# An antibody Fv against a response regulator receiver domain

The antibody covers a mostly helical surface of an Algoriphagus response regulator receiver domain-containing protein, where acidic side chains and a few lysines surround exposed leucine and phenylalanine. All structures and binding effects described here are computed predictions, not laboratory measurements.

Target: MNKIFLIDDDEDDQLFFKDALELINPLLQCDTAGNGKIALEKLKNNDSLPDLIFLDLNMPVMNGFEFLTEIKNKNHFNKIPIGIFTTSNIIDDIERTKNLGAKFFFTKPSDFKVLCIKLRNLLKEDFTNEDFISIK

Starting design: VH: QVQLQQSGPELEKPGASVKISCKASGYKFTNYAINWVKQSHGKSLEWIGLIDSDDGETSYNQKFRGKATLTVDKSSSTAYMDLLSLTSEDSAVYFCARSSPTGLRLYYWGSGTPVTVSS VL: DIELTQSPAIMSASPGEKVTMTCSASSSVKYIHWYQQKSGTSPKRWIYDTSKLFSGVPGRFSGSGSGNSYSLTISSVEAEDDATYYCQQKYNDIVTFGSGTKVEIK

Modelled complex:
Amino acid sequence: MNKIFLIDDDEDDQLFFKDALELINPLLQCDTAGNGKIALEKLKNNDSLPDLIFLDLNMPVMNGFEFLTEIKNKNHFNKIPIGIFTTSNIIDDIERTKNLGAKFFFTKPSDFKVLCIKLRNLLKEDFTNEDFISIK
Amino acid sequence: QVQLQQSGPELEKPGASVKISCKASGYKFTNYAINWVKQSHGKSLEWIGLIDSDDGETSYNQKFRGKATLTVDKSSSTAYMDLLSLTSEDSAVYFCARSSPTGLRLYYWGSGTPVTVSS
Amino acid sequence: DIELTQSPAIMSASPGEKVTMTCSASSSVKYIHWYQQKSGTSPKRWIYDTSKLFSGVPGRFSGSGSGNSYSLTISSVEAEDDATYYCQQKYNDIVTFGSGTKVEIK
């Protein structure tokens, strides 16, 4: 696990997440995009692919559901594990994203130390199997 | 809106002490740390240290150990810095800045507190 | 502690010029952050993680670099860019800043 890609339109949430990753493993690289359209452009124009994508649902231009749907049809990118990282904990959102191929649903903690604990545990998981993980 | 409101200018004599404040609003105070930064007139920025707003854990630049003491009051969402045994070299503008507890990125800065130590 | 050396200390530019300033680290660092400070004001968050612009920062600004060599570029300077720019890093719990590059717009 070397490279993480966070797709989230909230700059404070992006920075909160990056600070947590730095504490967990300072060798991890974290790139960001503010919506699904920018994220697709970065994936197309980057020489190296991320090992794991964290995807917010509520974003302008291209939201998380639209991104999940779009990337399923991109043979070069559709093998990258994608998990949801969002404020929602609604069962319909969890089921919908699972059916669209998400590997986990991680509801954003409001507490930084809780985020670090849960994120550290999540990053130990093997996302190459068919299991789905719901966190919180 | 994240805001860090600092106490006003201080004029002190050599050998005195001063306590300056940084009152935070617009966010959950205990999720972050407060950093303190010194800027002497016409000089670069010097990091003094940080304090975790949740448990009061501190990290100091070695240069400022014994000069600066950092504290927080969670009930008022306020961070404090005490400067001891003032000399003319302590004359500067002092900023507080919010970061995560890691201290890696200083996202939001206070307005600054000028401290003048009369010669 | 990792020392950050900024060059030049002072530079002049006319509106529309491209300017580049450097930040050299005494040892390899993961990221460099940049702050803009106008005279009589507090520093403002400007560029983080080497190349990411904070919201509200004009697109004419860019950051680049890796290892121990980093730069900030303004593609076409404007009068409002008259300021001092500081680089910053953190290593082993110690934060250090560069000495600053003062950009004077003619």
């Amino acid at each position: 696990m070397n490279k993480i890609f966070l797709i989230d339109d909230d700059e404070d949430d992006q920075l909160f997440f990056k600070d947590a990753l730095e504490l967990i493993n300072p060798l991890l690289q974290c790139d960001t995009a503010g919506n699904g359209k920018i994220a697709l452009e970065k994936l197309k124009n980057n020489d190296s692919l991320p090992d794991l994508i964290f995807l917010d649902l509520n974003m302008p231009v291209m939201n998380g559901f639209e991104f999940l749907t779009e990337i399923k049809n991109k043979n070069h990118f559709n093998k990258i594990p994608i998990g949801i990282f969002t404020t929602s904990n609604i069962i319909d959102d969890i089921e919908r994203t699972k059916n669209l191929g998400a590997k986990f649903f991680f509801t954003k903690p409001s507490d930084f130390k809780v985020l670090c604990i849960k994120l550290r545990n999540l990053l130990k998981e093997d996302f190459t199997n068919e299991d789905f993980i719901s966190i919180k | 809106q994240v805001q860090l409101q600092q106490s006003g200018p201080e004029l002190e004599k050599p050998g005195a002490s001063v306590k300056i404040s940084c009152k935070a609003s617009g966010y959950k105070f205990t999720n972050y740390a407060i950093n303190w930064v010194k800027q002497s007139h016409g000089k670069s920025l010097e990091w003094i240290g940080l304090i975790d707003s949740d448990d009061g854990e501190t990290s100091y630049n070695q240069k400022f150990r014994g000069k600066a003491t950092l504290t927080v009051d969670k009930s008022s969402s306020t961070a404090y810095m005490d400067l001891l045994s003032l000399t003319s070299e302590d004359s500067a503008v002092y900023f507080c800045a919010r970061s995560s507890p890691t201290g890696l990125r200083l996202y939001y800065w206070g307005s600054g507190t000028p401290v003048t130590v009369s010669s | 502690d990792i020392e950050l050396t900024q060059s030049p200390a002072i530079m002049s530019a006319s509106p529309g010029e491209k300017v580049t300033m450097t930040c050299s680290a005494s040892s390899s660092v993961k990221y460099i952050h940049w702050y803009q400070q106008k005279s009589g004001t507090s520093p403002k968050r400007w560029i983080y993680d080497t190349s990411k612009l904070f919201s509200g920062v004009p697109g004419r600004f860019s950051g680049s670099g890796s290892g121990n060599s980093y730069s900030l570029t303004i593609s076409s300077v404007e009068a409002e860019d008259d300021a001092t720019y500081y680089c910053q890093q953190k290593y082993n719990d110690i934060v250090t800043f560069g000495s600053g590059t003062k950009v004077e717009i003619k």

Numbering is sequential along each chain. Antibody residues are marked heavy or light; the rest are the target's.

## Heavy Arg105His, Tyr108Phe; light Asp49Asn

Histidine replaces heavy Arg105, salt-bridged to Asp19; phenylalanine replaces heavy Tyr108, hydrogen-bonded to Asp12; and asparagine replaces light Asp49, paired with Lys18. The variant ranks far below the start. It has no reliable placement, plausibly because two charge pairs disappear together.

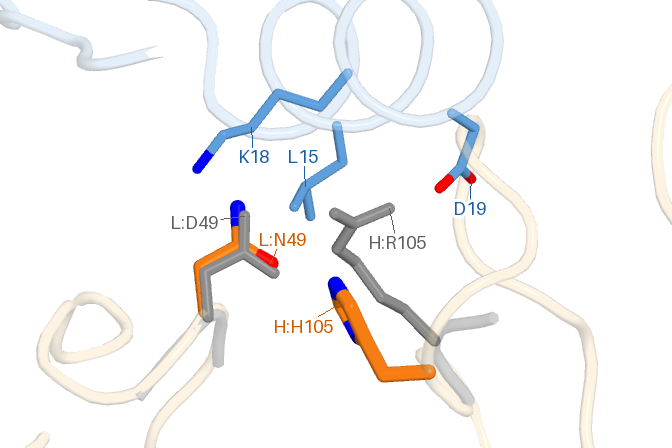
Heavy Arg105His and light Asp49Asn on the earlier pose, old side chains gray and new orange, with target Leu15, Lys18 and Asp19 blue. Dashes in these pictures mark polar contacts in a single prediction; the text counts only contacts that most of the models share.

## Heavy Asp54Glu, Leu104Phe; light Tyr91Asn

Glutamate replaces heavy Asp54, paired with Lys113; phenylalanine replaces heavy Leu104, against Glu22; and asparagine replaces light Tyr91, which lacks steady contact. Predicted binding is weaker. The longer acid leaves Lys113 and approaches Asp111, probably causing repulsion. The phenylalanine still meets Glu22, but light Lys30 loses its salt bridge there.

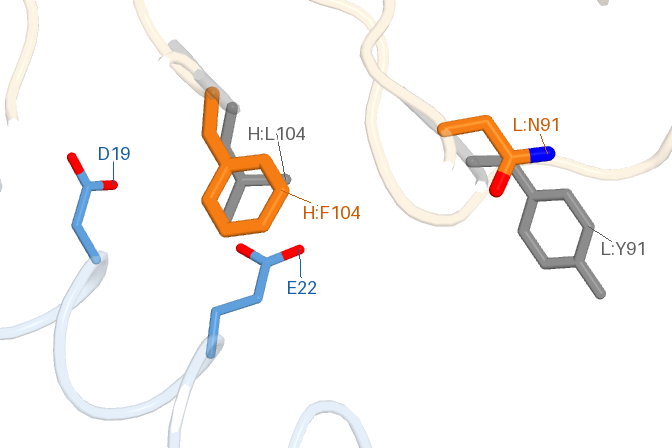
Heavy Leu104Phe and light Tyr91Asn with target Asp19 and Glu22.

## Heavy Thr102Val, Tyr107Arg; light Tyr91Asn

In CDR-H3, valine stands in place of heavy Thr102, which touches Asp19 and Phe112, and arginine in place of heavy Tyr107, which contacts Leu15 and Asp19. Asparagine again replaces light Tyr91. This ranks higher and becomes the working design. The valine stays against Asp19, while the arginine bridges to Glu11 and Asp12, an acidic pair that likely suits its charge.

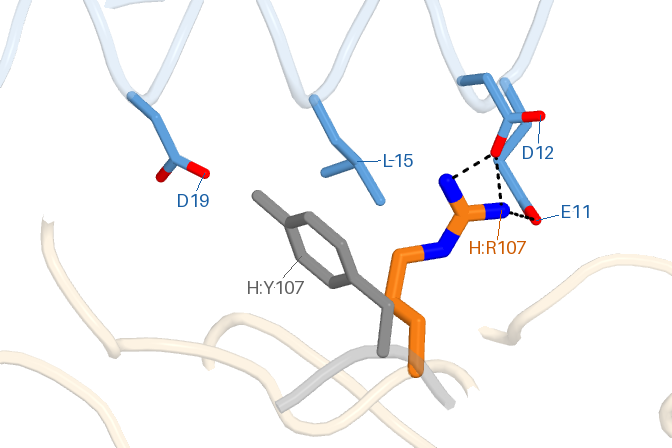
Heavy Tyr107Arg with target Glu11, Asp12, Leu15 and Asp19.

## Heavy Tyr32His, Ser100Arg; light Tyr48Phe, Asp49Thr

Histidine replaces heavy Tyr32, against Phe16, and arginine replaces heavy Ser100, hydrogen-bonded to Asp19. Phenylalanine replaces light Tyr48, on Leu15, and threonine replaces light Asp49, Lys18's partner. The result is a much poorer predicted binder. Its docking is uncertain; crowding near Asp19 or the missing acid could contribute.

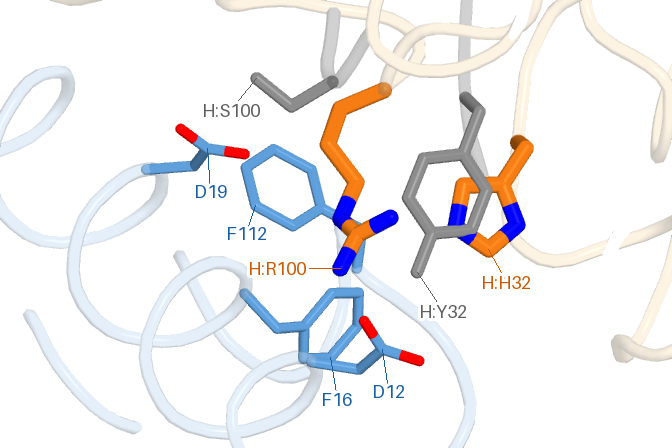
Heavy Ser100Arg and Tyr32His with target Asp12, Phe16, Asp19 and Phe112.

## Heavy Lys28Phe, Arg105Trp

Phenylalanine replaces heavy Lys28, paired with Asp111, and tryptophan replaces heavy Arg105, which lies on Leu15 and bridges to Asp19. The ranking drops sharply. No dependable complex emerges, perhaps because neither ring can form a salt bridge.

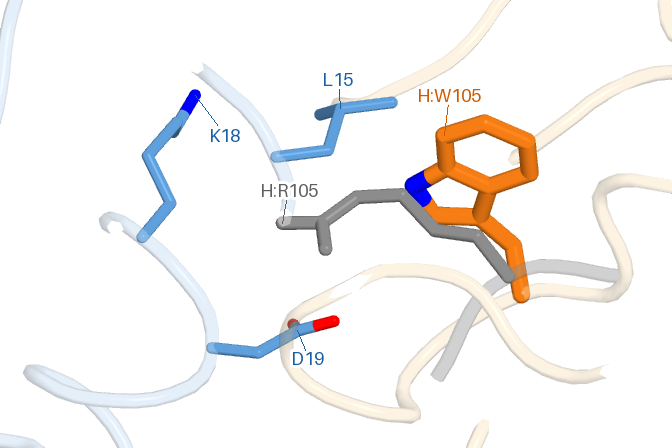
Heavy Arg105Trp on the earlier pose, with target Leu15, Lys18 and Asp19.

## Heavy Arg107Thr, Tyr108Phe

Here threonine is in place of heavy Arg107, the partner of Glu11 and Asp12, and phenylalanine in place of heavy Tyr108, now only grazing Asp12. The variant is predicted to bind more tightly, and both substitutions carry forward. Threonine merely brushes Leu15, but heavy Arg98 pairs with Asp12, light Arg45 pairs with Glu11, and heavy Val102 reaches Leu23. Other arginines apparently can satisfy those acids.

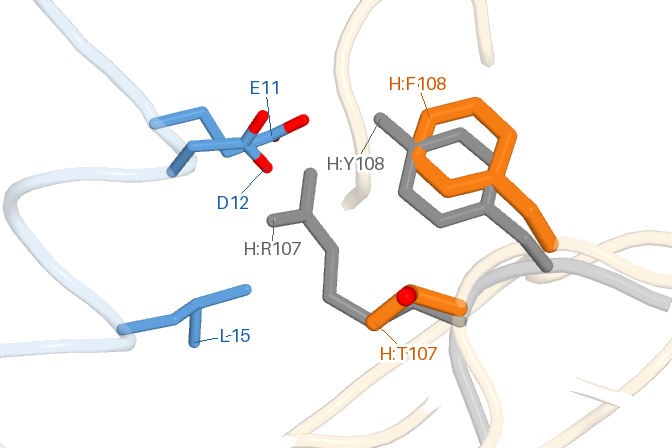
Heavy Arg107Thr and Tyr108Phe with target Glu11, Asp12 and Leu15.

## Heavy Asp52Tyr; light Asp49Glu, Phe54Lys

Tyrosine replaces heavy Asp52, paired with Lys113; glutamate replaces light Asp49, paired with Lys18; and lysine replaces light Phe54, against Glu11. This ranks far below the working design. Without a trustworthy placement, contacts cannot explain why.

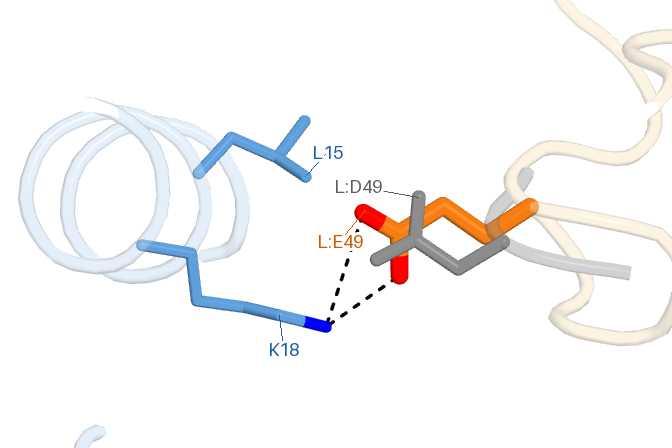
Light Asp49Glu with target Leu15 and Lys18.

## Heavy Arg105Lys, Thr107Tyr

Lysine replaces heavy Arg105, on Leu15 and Asp19, and tyrosine replaces heavy Thr107, which grazes Leu15. Predicted binding is much weaker. Lysine keeps the Asp19 salt bridge but leaves Leu15, which the tyrosine now covers. Charge alone may not substitute for arginine's flat, broad head, though the tyrosine could also be responsible.

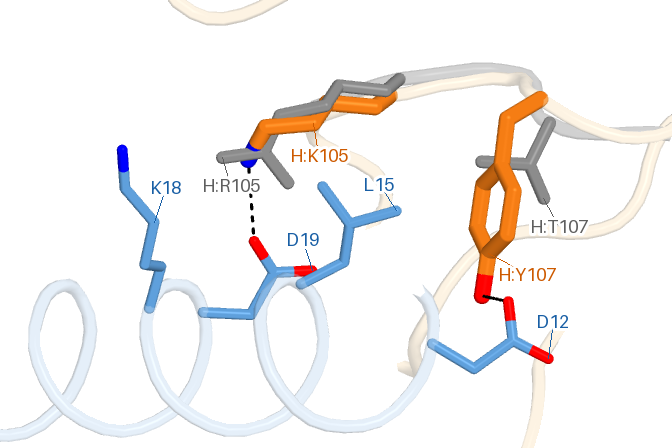
Heavy Arg105Lys and Thr107Tyr with target Asp12, Leu15, Lys18 and Asp19.

## Heavy Lys28Ile, Asp52Trp, Arg105Ile, Thr107Ile

Isoleucines replace heavy Lys28, now skimming Ser110 and Asp111, heavy Arg105, paired with Asp19, and heavy Thr107, near Leu15. Tryptophan replaces heavy Asp52, Lys113's partner. The variant ranks far lower. Its position is unresolved, possibly because hydrophobic groups leave the target's charges unanswered.

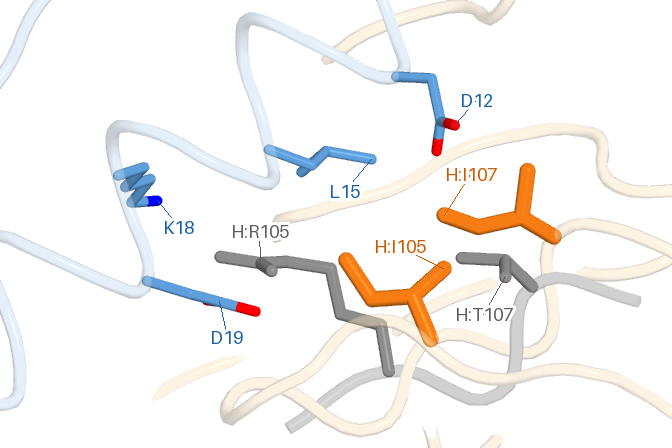
Heavy Arg105Ile and Thr107Ile with target Asp12, Leu15, Lys18 and Asp19.

## Heavy Leu104Ile; light Phe54Tyr

This variant has isoleucine in place of heavy Leu104, against Glu22, and tyrosine in place of light Phe54, against Glu11. Predicted binding is essentially unchanged, and the working design stays. Isoleucine keeps the Glu22 contact and tyrosine lightly touches Glu11 and Leu15, suggesting tolerance for similar side chains.

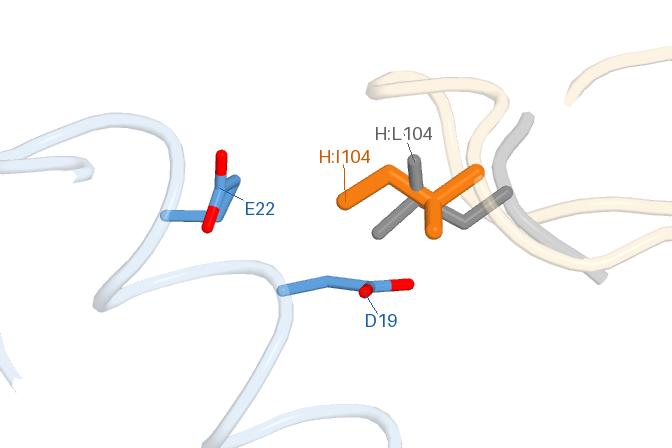
Heavy Leu104Ile with target Asp19 and Glu22.

## Light Asp49Gly, Phe54Met

In CDR-L2, glycine replaces light Asp49, paired with Lys18, and methionine replaces light Phe54, on Glu11. This is a far poorer predicted binder. Like every variant changing light Asp49, it docks unreliably, which implicates that salt bridge without isolating it.

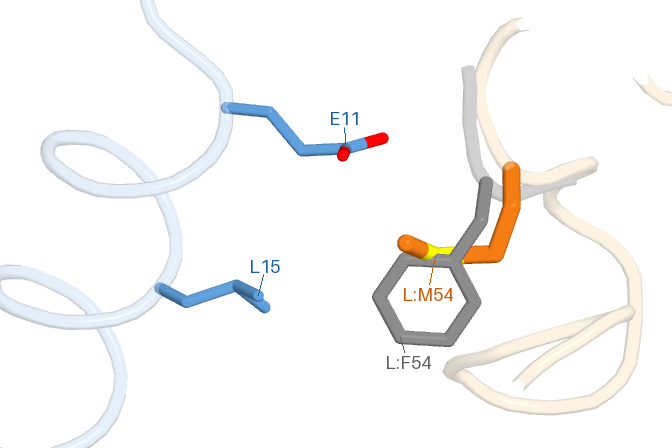
Light Phe54Met on the earlier pose, with target Glu11 and Leu15.

## Heavy Tyr32Arg; light Tyr48Met, Leu53Lys

Arginine replaces heavy Tyr32, on Phe16; methionine replaces light Tyr48, a framework residue on Leu15; and lysine replaces light Leu53, which brushes Glu11. The ranking falls steeply. No clear binding mode remains, perhaps because the hydrophobic patch loses its aromatic cover.

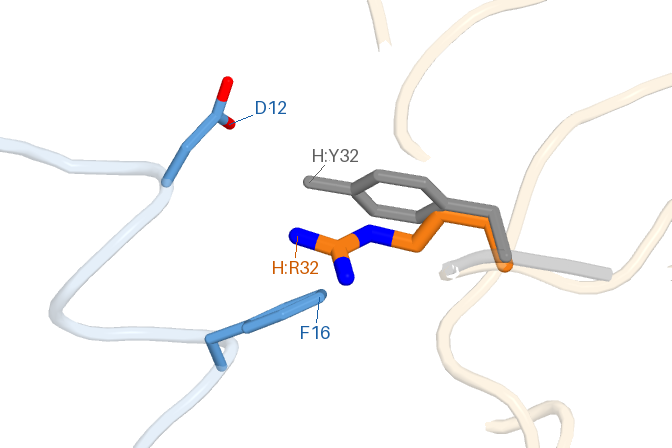
Heavy Tyr32Arg on the earlier pose, with target Asp12 and Phe16.

## Heavy Lys28Met, Asn31Leu, Pro101Val; light Tyr48Gln

Methionine replaces heavy Lys28, near Asp111, and leucine replaces heavy Asn31, hydrogen-bonded to the backbone of Ser110 and Phe112. Valine replaces heavy Pro101, on Phe112, and glutamine replaces light Tyr48, on Leu15. The variant is predicted to bind much more weakly. Its placement is doubtful; leucine's inability to make those hydrogen bonds is one possible cause.

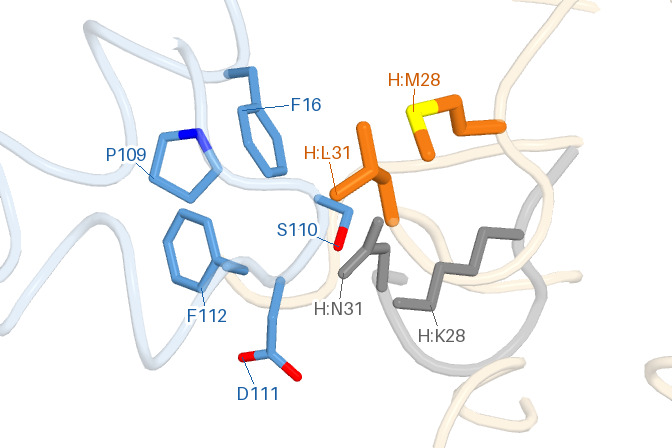
Heavy Asn31Leu and Lys28Met with target Phe16, Ser110, Asp111 and Phe112.

## Heavy Ala33Leu, Pro101Arg, Gly103Ala, Thr107Arg

Leucine replaces heavy Ala33 and alanine replaces heavy Gly103, neither previously in steady contact. Arginines replace heavy Pro101, on Phe112, and heavy Thr107, near Leu15. This ranks far higher and becomes the working design.

The backbones of heavy Arg101, Val102 and Ala103 all hydrogen-bond to target Asp19. Removing proline frees a backbone NH, which may help the loop cradle that carboxylate. Heavy Arg107 again bridges Glu11 and Asp12, and light Tyr31 engages Glu22, while heavy Leu33 makes no lasting contact. The gains seemingly outweigh the loss of salt bridges from heavy Asp52 and Asp55 to target Lys113, but no single substitution can take the credit.

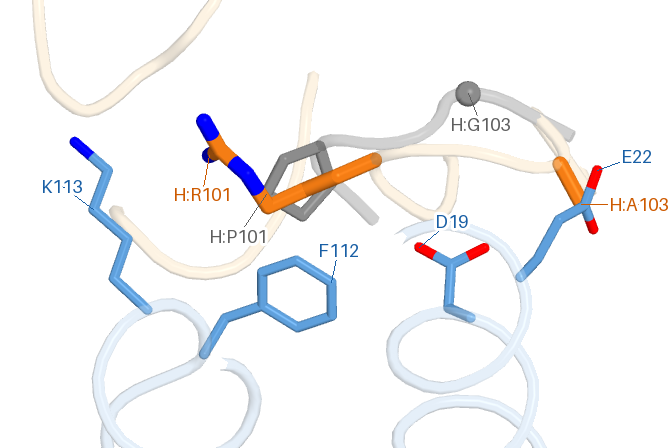
Heavy Pro101Arg and Gly103Ala with target Asp19, Glu22, Phe112 and Lys113.

## The resulting design

That variant is the best overall, ranking far above the start with a confidently predicted interface. It carries heavy Leu33, Arg101, Val102, Ala103, Arg107 and Phe108, plus light Asn91.

Final design: VH: QVQLQQSGPELEKPGASVKISCKASGYKFTNYLINWVKQSHGKSLEWIGLIDSDDGETSYNQKFRGKATLTVDKSSSTAYMDLLSLTSEDSAVYFCARSSRVALRLRFWGSGTPVTVSS VL: DIELTQSPAIMSASPGEKVTMTCSASSSVKYIHWYQQKSGTSPKRWIYDTSKLFSGVPGRFSGSGSGNSYSLTISSVEAEDDATYYCQQKNNDIVTFGSGTKVEIK

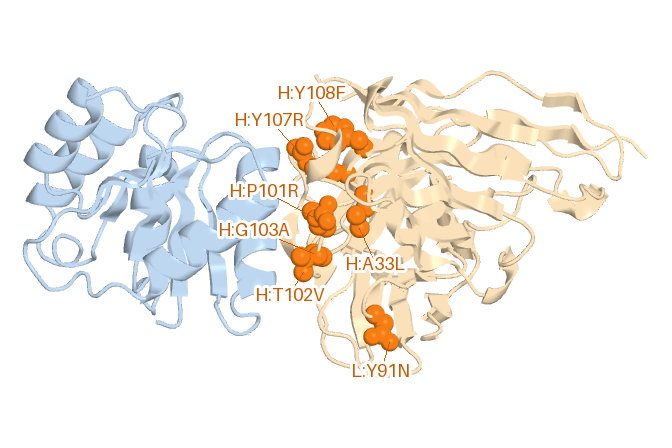
The final complex, target pale blue and binder pale orange, with side chains differing from the start as orange spheres.

## What this target wants

The predictions favor surrounding target Asp19 with hydrogen-bond donors: heavy Ser100, the backbone of heavy 101 to 103, and heavy Arg105. Target Glu11 and Asp12 suit arginines, here heavy 98 and 107, although threonine also serves at heavy 107 when other arginines step in. Light Lys30 answers Glu22, while short acids, light Asp49 and heavy Asp54, meet Lys18 and Lys113. Light Tyr48 and heavy Tyr32 cover Leu15 and Phe16, and heavy Asn31 holds the target's loop backbone.

Although substitutions always come in groups, the predictions argue against replacing heavy Arg105 or those short acids, even with the same charge, against losing those two tyrosines, and against trading polar anchors for hydrophobic bulk.